Designing a nanobody against a nucleotidyltransferase domain

A phenylalanine on a loop, beside a helical surface of mixed charged and hydrophobic residues, marks this site on a polymerase beta nucleotidyltransferase domain-containing protein from Desulfurobacteriaceae. All structures and binding outcomes here are computer predictions, not measurements.

Target sequence: MPLDLSIDREKEERFLEELRRIVLDLLNGKDCKVFLFGSRARGDYRRSSDADIAVEGLSEEEFKRFKRSLDELVEESFIPFTVDVVDLSRASDSLKEVVLKEGIEWK

Starting nanobody: QVQLVESGGGLVQPGGRLRLSCAASGFTLIIIIMQWYRQSPGTERELVAAIALSGDLTDYGDSVKGRFTISRDNAKTTVYLEMNSLKPEDTATYYCSAKVIRTEYWGRGTQVTVSS

In silico complex, binder last:
Amino acid sequence: MPLDLSIDREKEERFLEELRRIVLDLLNGKDCKVFLFGSRARGDYRRSSDADIAVEGLSEEEFKRFKRSLDELVEESFIPFTVDVVDLSRASDSLKEVVLKEGIEWK
Amino acid sequence: QVQLVESGGGLVQPGGRLRLSCAASGFTLIIIIMQWYRQSPGTERELVAAIALSGDLTDYGDSVKGRFTISRDNAKTTVYLEMNSLKPEDTATYYCSAKVIRTEYWGRGTQVTVSS
């Protein structure tokens, strides 16, 4: 008899909303765009899946500061999964295409 | 200058209720977790409740679940603790704390006494 492994989707959505609020607070007042992409945007994630965030419109220095601050805040937060952040302004064409296809704008 | 100021403590009868408030000021970094702790003489400080930035993620000590409710108002940078069905065992100094990057700040505490 197979094990019925399930993810608590409501709780996972609450963690993702917490991440969204941290990201938007860090980028408050910046003229940029933010997207969730990857498995959590598609809805086919596992409990261990990263949350994939893309940011467009920051300078390289602004992005580095944002990434550093986000990493520290996530470490101290209730968020139980790893967060991966990419600089969309400097990303490959293939990654830009993925974000365009499946990204959810958080702005 | 960073400050956490608790208020709302006092003397109350068993079965009564109180609402604690903790106003935060002077923080330049976001406060990702706000918490209430309590301590009775001769005991270690224990977690009462914690609340995340969104307000949707909370945690409670086992002894207060179902009786206490934590909430926060980010516009006022204030956290609240609604305490219902108070028991003599809830008598303690209640401390507010705010967690930022690498640092946890504490208020001076407010006394709650549950006695007839």

Numbering runs sequentially along each chain, not by an antibody scheme. The starting nanobody is the current lead until a variant improves on it. Replacements are always in the binder.

1. Can a variant with proline in place of Ile33 and lysine in place of Ser54 out-bind the current lead? No, it is predicted to fall far short. Ile33 in CDR1 rests against the target's Phe78, and Ser54 in CDR2 hydrogen-bonds to its Glu18. The variant has no reliable pose. Proline may distort the backbone, or lysine may not fit where serine does.

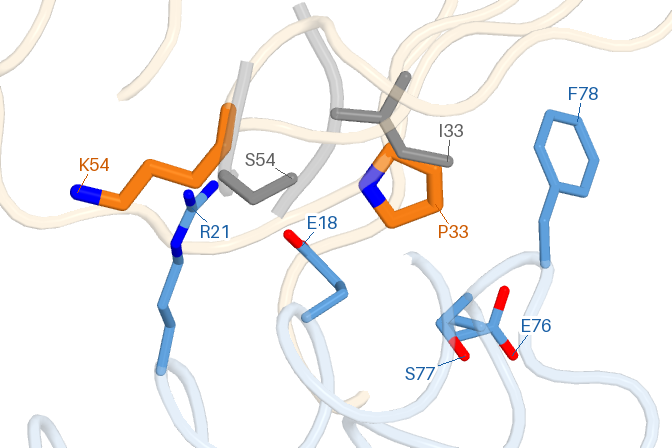
Pro33 and Lys54 near the target's Glu18 and Phe78, with old side chains gray, new ones orange and target residues blue. In every panel, a dashed line is a polar contact in that particular model; the text counts only contacts that most of the models share.

2. Is a variant with arginine in place of Ala52 and asparagine in place of Ile101 a stronger binder than the current lead? No, it is modelled as far weaker. Ala52 in CDR2 meets the target's Phe78, while Ile101 in CDR3 lies against its Glu72 and Leu73. Both hydrophobic side chains become polar, one much larger, and either could explain why no dependable pose emerges.

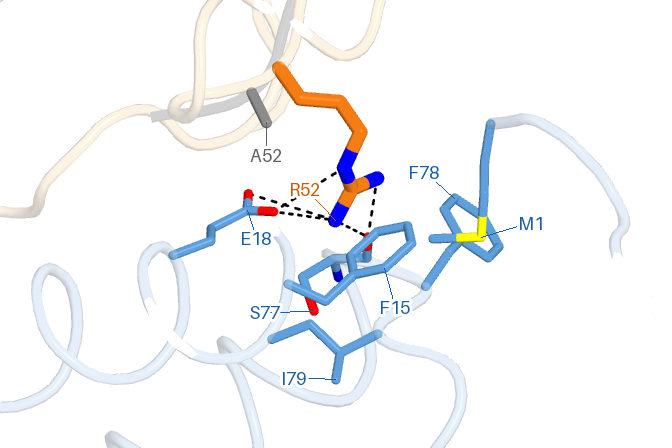
Arginine in place of Ala52, with the target's Phe15, Glu18 and Phe78.

3. Does threonine in place of Val100 make a better binder than the current lead? Yes, it is predicted to be better, and becomes the lead. Neither residue at this CDR3 position holds a steady target contact, so the effect is probably indirect. The binder's Ile30 gains the target's Leu26, and Ile32 trades Glu76 for Ile22. This more hydrophobic packing may outweigh the loss of the salt bridge from the binder's Arg102 to Glu72.

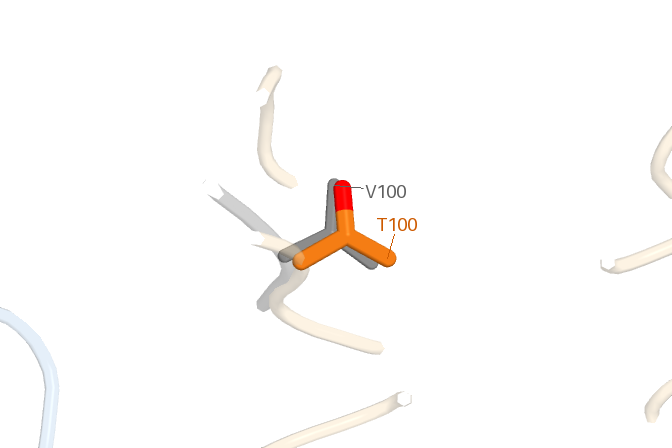
Threonine in place of Val100, with no target residue close enough to draw.

4. Can valine in place of Leu57 let the nanobody out-bind the current lead? No, it falls far short in the prediction. Leu57 in CDR2 spans the target's Arg14, Phe15, Glu18 and Phe78, whereas the variant finds no convincing pose. Valine's shorter reach may matter with these particular neighbors, though there are no new contacts to confirm it.

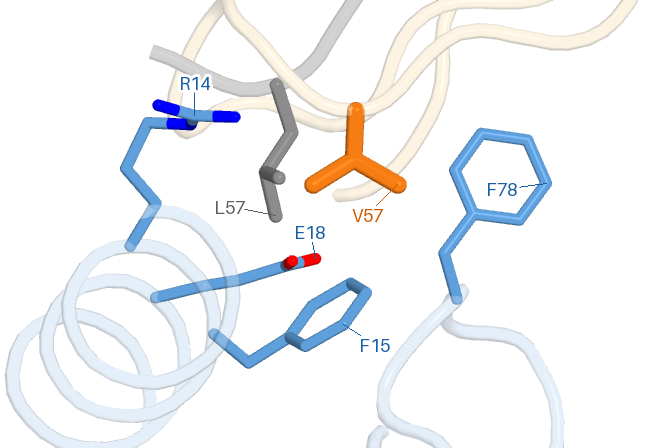
Valine in place of Leu57, with the target's Arg14, Phe15, Glu18 and Phe78.

5. Is a variant with glycine in place of both Ala52 and Arg102 a stronger binder than the current lead? Yes, it is computed to be stronger, and both glycines carry forward. Gly52 only grazes the target's Glu18 and Phe78, where alanine sat against Phe78. Arg102 has no steady partner by now, and Gly102 just brushes the target's Glu76. Less bulk may let the loops settle better, but neither replacement can be credited alone.

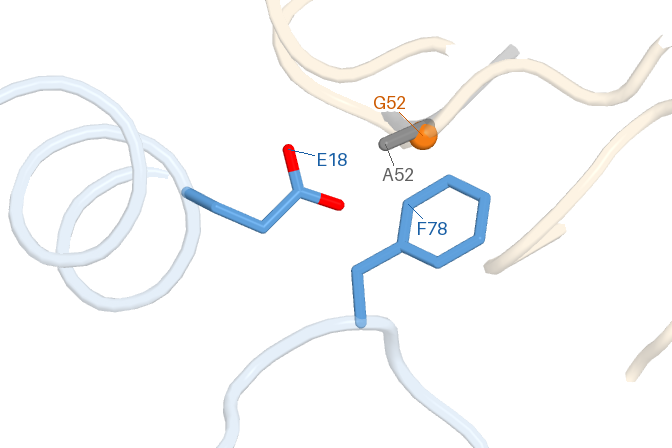
Glycine in place of Ala52, with the target's Glu18 and Phe78.

6. Does glutamine in place of Gly52 give a better binder than the current lead? No, a far poorer one is predicted. Glycine's light touch on the target's Glu18 and Phe78 gives way to an unreliable pose. As this is the only replacement, it suggests there is little room here for a long side chain.

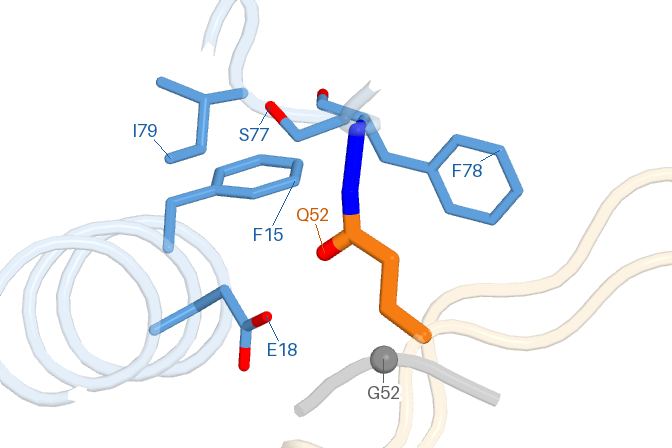
Glutamine in place of Gly52, with the target's Phe15, Glu18 and Phe78.

7. Can a variant with glutamate in place of Asp56 and valine in place of Leu57 out-bind the current lead? Yes, the model says it can, and it takes over as lead. Glu56 in CDR2, like aspartate, lies against the target's positively charged Arg14. Val57 lets go of Glu18 but keeps Arg14, Phe15 and Phe78. The same valine fared badly in trial 4, so its effect seems to depend on context, perhaps on Glu56 or the newly added glycines.

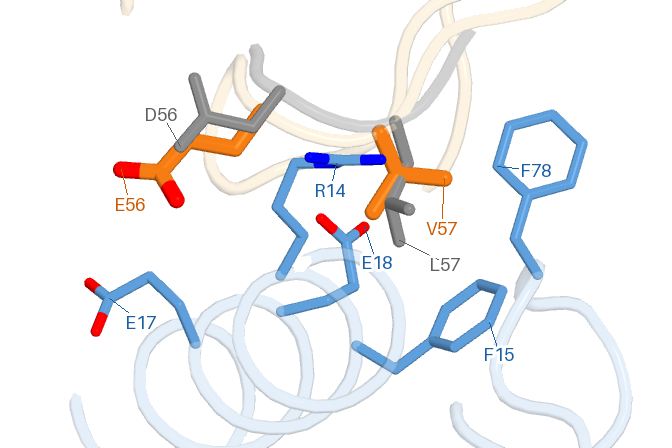
Glu56 and Val57 with the target's Arg14, Phe15, Glu18 and Phe78.

8. Is a variant with valine in place of Ile30 and histidine in place of Gly52 a stronger binder than the current lead? No, it is expected to be far weaker, and has no trustworthy pose. Ile30 in CDR1 covers the target's Asp25, Leu26 and Leu73, which valine may struggle to reach. Histidine, however, puts a ring where glutamine already did badly, and crowding there could be enough.

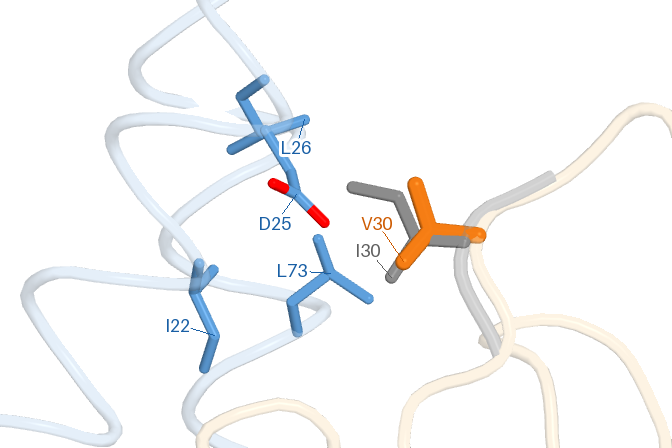
Valine in place of Ile30, laid onto the earlier design's pose, with the target's Ile22, Asp25, Leu26 and Leu73.

9. Do alanine in place of Gly55 and arginine in place of Ile101 make a better binder than the current lead? No, the prediction is far poorer. Ala55 in CDR2 loses glycine's faint contact with the target's Glu18. Arg101 keeps Leu73, forms a salt bridge with Glu72 and adds a backbone hydrogen bond with Glu76, while the binder's Glu56 pairs with Arg14. But the binder's Ile30 leaves Leu26 and Leu73, and Leu53 shifts its backbone hydrogen bond from Glu18 to Arg21. The new charge pairs apparently cannot make up for the disturbed fit.

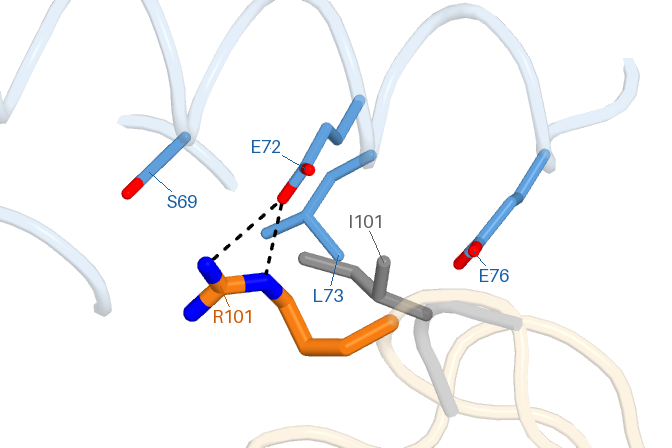
Arginine in place of Ile101, with the target's Glu72, Leu73 and Glu76.

10. Can phenylalanine in place of Gly52 let the nanobody out-bind the current lead? No, it is modelled as falling far short. The ring presses on the target's Glu18, Ser77 and Phe78, which glycine hardly reaches. Although the binder gains contacts with Glu76, its Ile30 loses Leu73 and its Ile32 loses Ile22 and Ser77. The ring seems to act as a wedge, prying CDR1 from its hydrophobic partners.

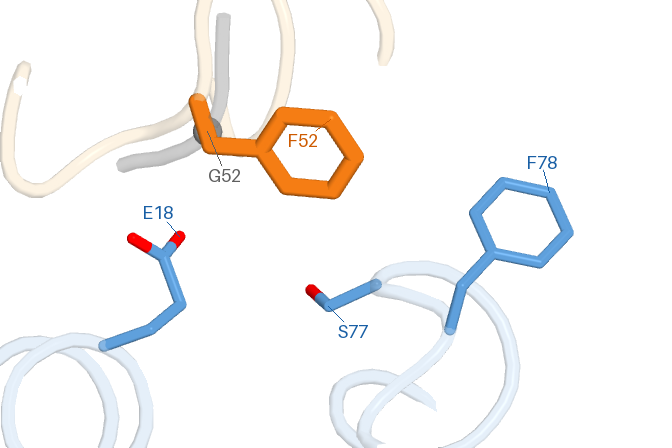
Phenylalanine in place of Gly52, with the target's Glu18, Ser77 and Phe78.

11. Is a variant with proline in place of Ile33 and leucine in place of Ser54 a stronger binder than the current lead? No, it is computed to be far weaker, with no settled pose. Ser54 touches the target's Glu17 and Glu18, and leucine has no hydroxyl to continue its side-chain hydrogen bond to Glu18. Yet proline again replaces the isoleucine against Phe78, as in trial 1, and could explain both results.

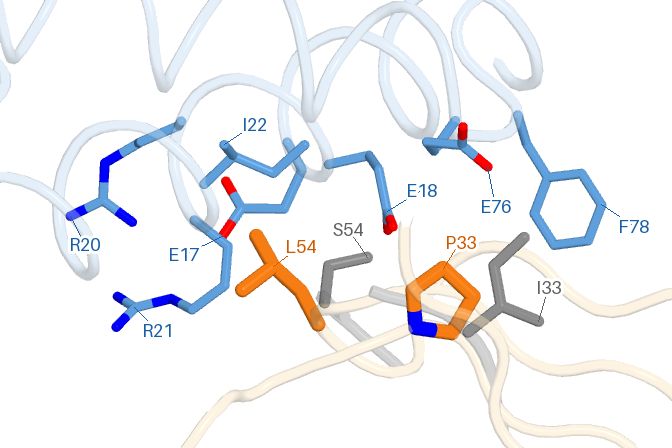
Pro33 and Leu54, laid onto the earlier design's pose, with the target's Glu17, Glu18 and Phe78.

12. Do methionine in place of Ile32 and leucine in place of Glu56 give a better binder than the current lead? No, a poorer one is expected. Met32 in CDR1 keeps the target's Ile22, Leu73 and Ser77. Leu56 stays on Arg14, adding a backbone hydrogen bond to it and a contact with Glu17, but lacks the complementary charge. The cost may also lie elsewhere: the binder's Ile30 loses Leu26 and Leu73, and its Lys99 loses a salt bridge to Glu76.

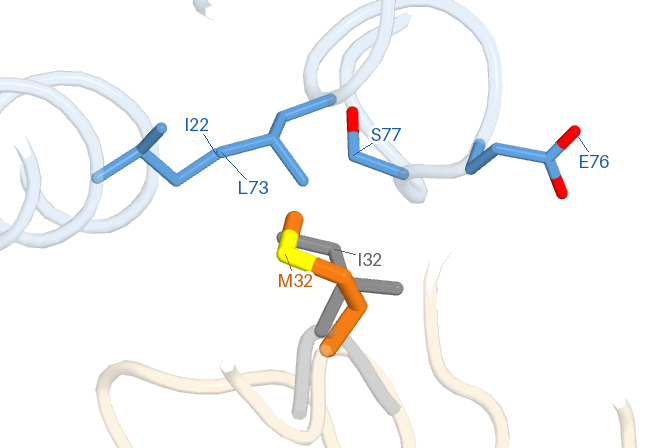
Methionine in place of Ile32, with the target's Ile22, Leu73 and Ser77.

13. Can phenylalanine in place of Ala50 let the nanobody out-bind the current lead? No, it is predicted to fall far short. Both residues at this CDR2 position touch the target's Phe78, and the binder's Val57 even gains Glu18. The contacts do not explain the drop, though a second ring may crowd Phe78.

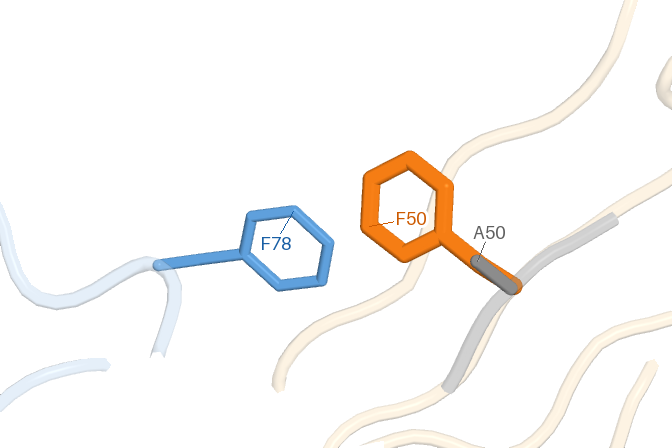
Phenylalanine in place of Ala50, with the target's Phe78.

14. Is a variant with valine in place of Ile32 and methionine in place of Val57 a stronger binder than the current lead? No, it is weaker in the model. Val32 keeps the target's Leu73 but exchanges Ile22 and Ser77 for Glu76. Met57 has the same partners as valine, while Phe78 loses the binder's Ala50 and gains its Asp59. Poorer hydrophobic packing is a plausible cause, though the two replacements cannot be separated.

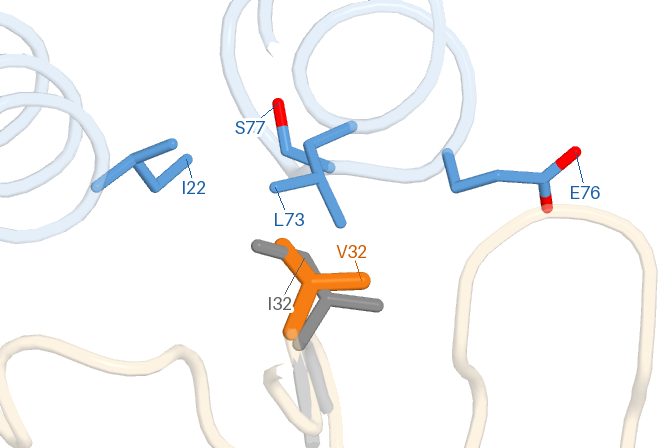
Valine in place of Ile32, with the target's Ile22, Leu73, Glu76 and Ser77.

15. Does phenylalanine in place of Gly102 make a better binder than the current lead? No, it is computed to be poorer. Glycine skims the target's Glu76, whereas the ring finds no lasting partner, like the earlier arginine once its salt bridge was gone. Unused bulk may hamper CDR3, but the contacts say little.

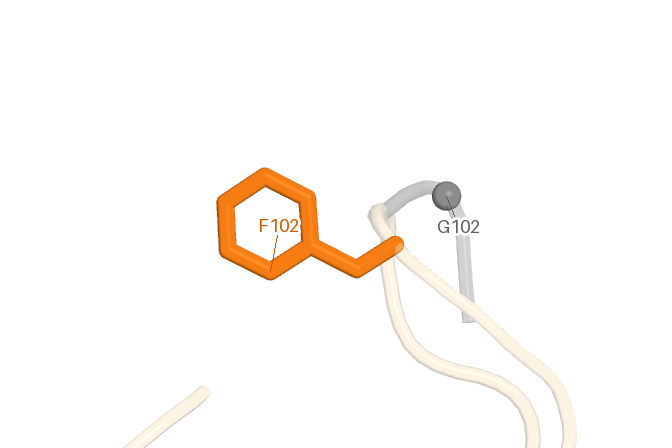
Phenylalanine in place of Gly102, with no target residue close enough to draw.

16. Can lysine in place of Ile33 let the nanobody out-bind the current lead? No, the two roughly tie in the prediction, so isoleucine stays. Lysine retains the target's Phe78, adds Ser77 and hydrogen-bonds to the backbone of Glu76. The binder's Asp59 also meets Phe78. Lysine's hydrocarbon stem probably stands in for isoleucine, with the new bond perhaps offsetting the cost of bringing in a charge.

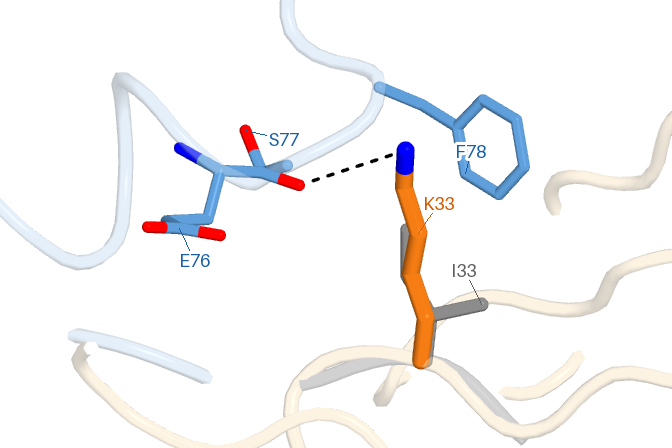
Lysine in place of Ile33, with the target's Glu76, Ser77 and Phe78.

17. Is a variant with phenylalanine in place of both Ile30 and Ile33 a stronger binder than the current lead? No, it is predicted to be weaker. Phe30 keeps the target's Asp25, Leu26 and Leu73, and Phe33 keeps Phe78. The binder's Glu56 gains a backbone hydrogen bond with Arg14, but its Ile32 slips from Ile22 to Glu76, suggesting that one or both rings displace CDR1.

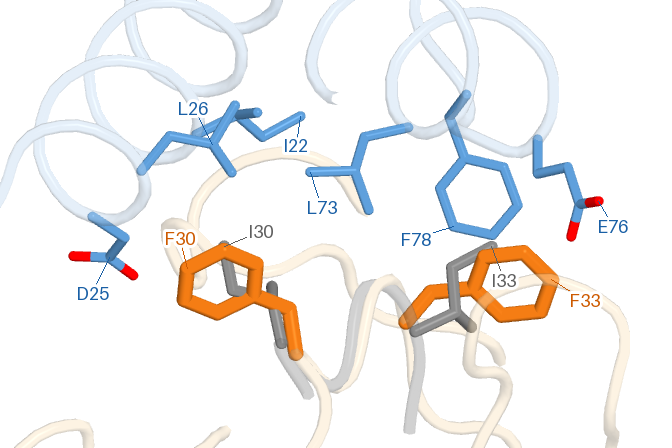
Phe30 and Phe33 with the target's Asp25, Leu26, Leu73 and Phe78.

The best design is the lead from trial 7, carrying Gly52, Glu56, Val57, Thr100 and Gly102. It has a confidently modelled interface and is predicted to bind far better than the starting nanobody.

Final nanobody: QVQLVESGGGLVQPGGRLRLSCAASGFTLIIIIMQWYRQSPGTERELVAAIGLSGEVTDYGDSVKGRFTISRDNAKTTVYLEMNSLKPEDTATYYCSAKTIGTEYWGRGTQVTVSS

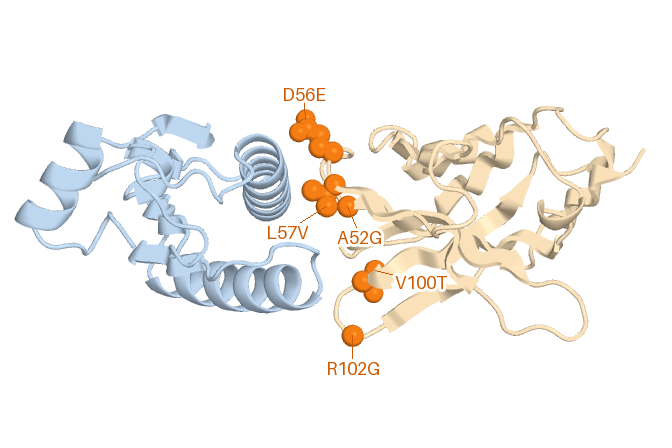
The whole final complex, with the target pale blue, the binder pale orange and side chains that differ from the start as orange spheres.

The predictions favor a binder that covers two hydrophobic areas with modestly sized aliphatic side chains. Ile30, Ile32, Leu53 and Ile101 share the target's Ile22, Leu26 and Leu73. Ile33, Ala50 and Val57 surround its Phe78, with lysine an equal alternative at position 33. Polar contacts complete the interface: Ser54 and the Leu53 backbone hydrogen-bond to the target's Glu18, Lys99 pairs with its Glu76, and Glu56 rests on its Arg14. Several of these positions were changed only in pairs or not at all, so their preferences are less certain.

The predictions also favor small residues at binder positions 50, 52 and 102, and threonine over valine at 100. They argue against bulk at 50 and 52 most clearly, and more tentatively against proline at 33 or added rings in CDR1. Above all, they discourage buying new contacts, even salt bridges, at the expense of CDR1's hold on the target's Ile22, Leu26 and Leu73.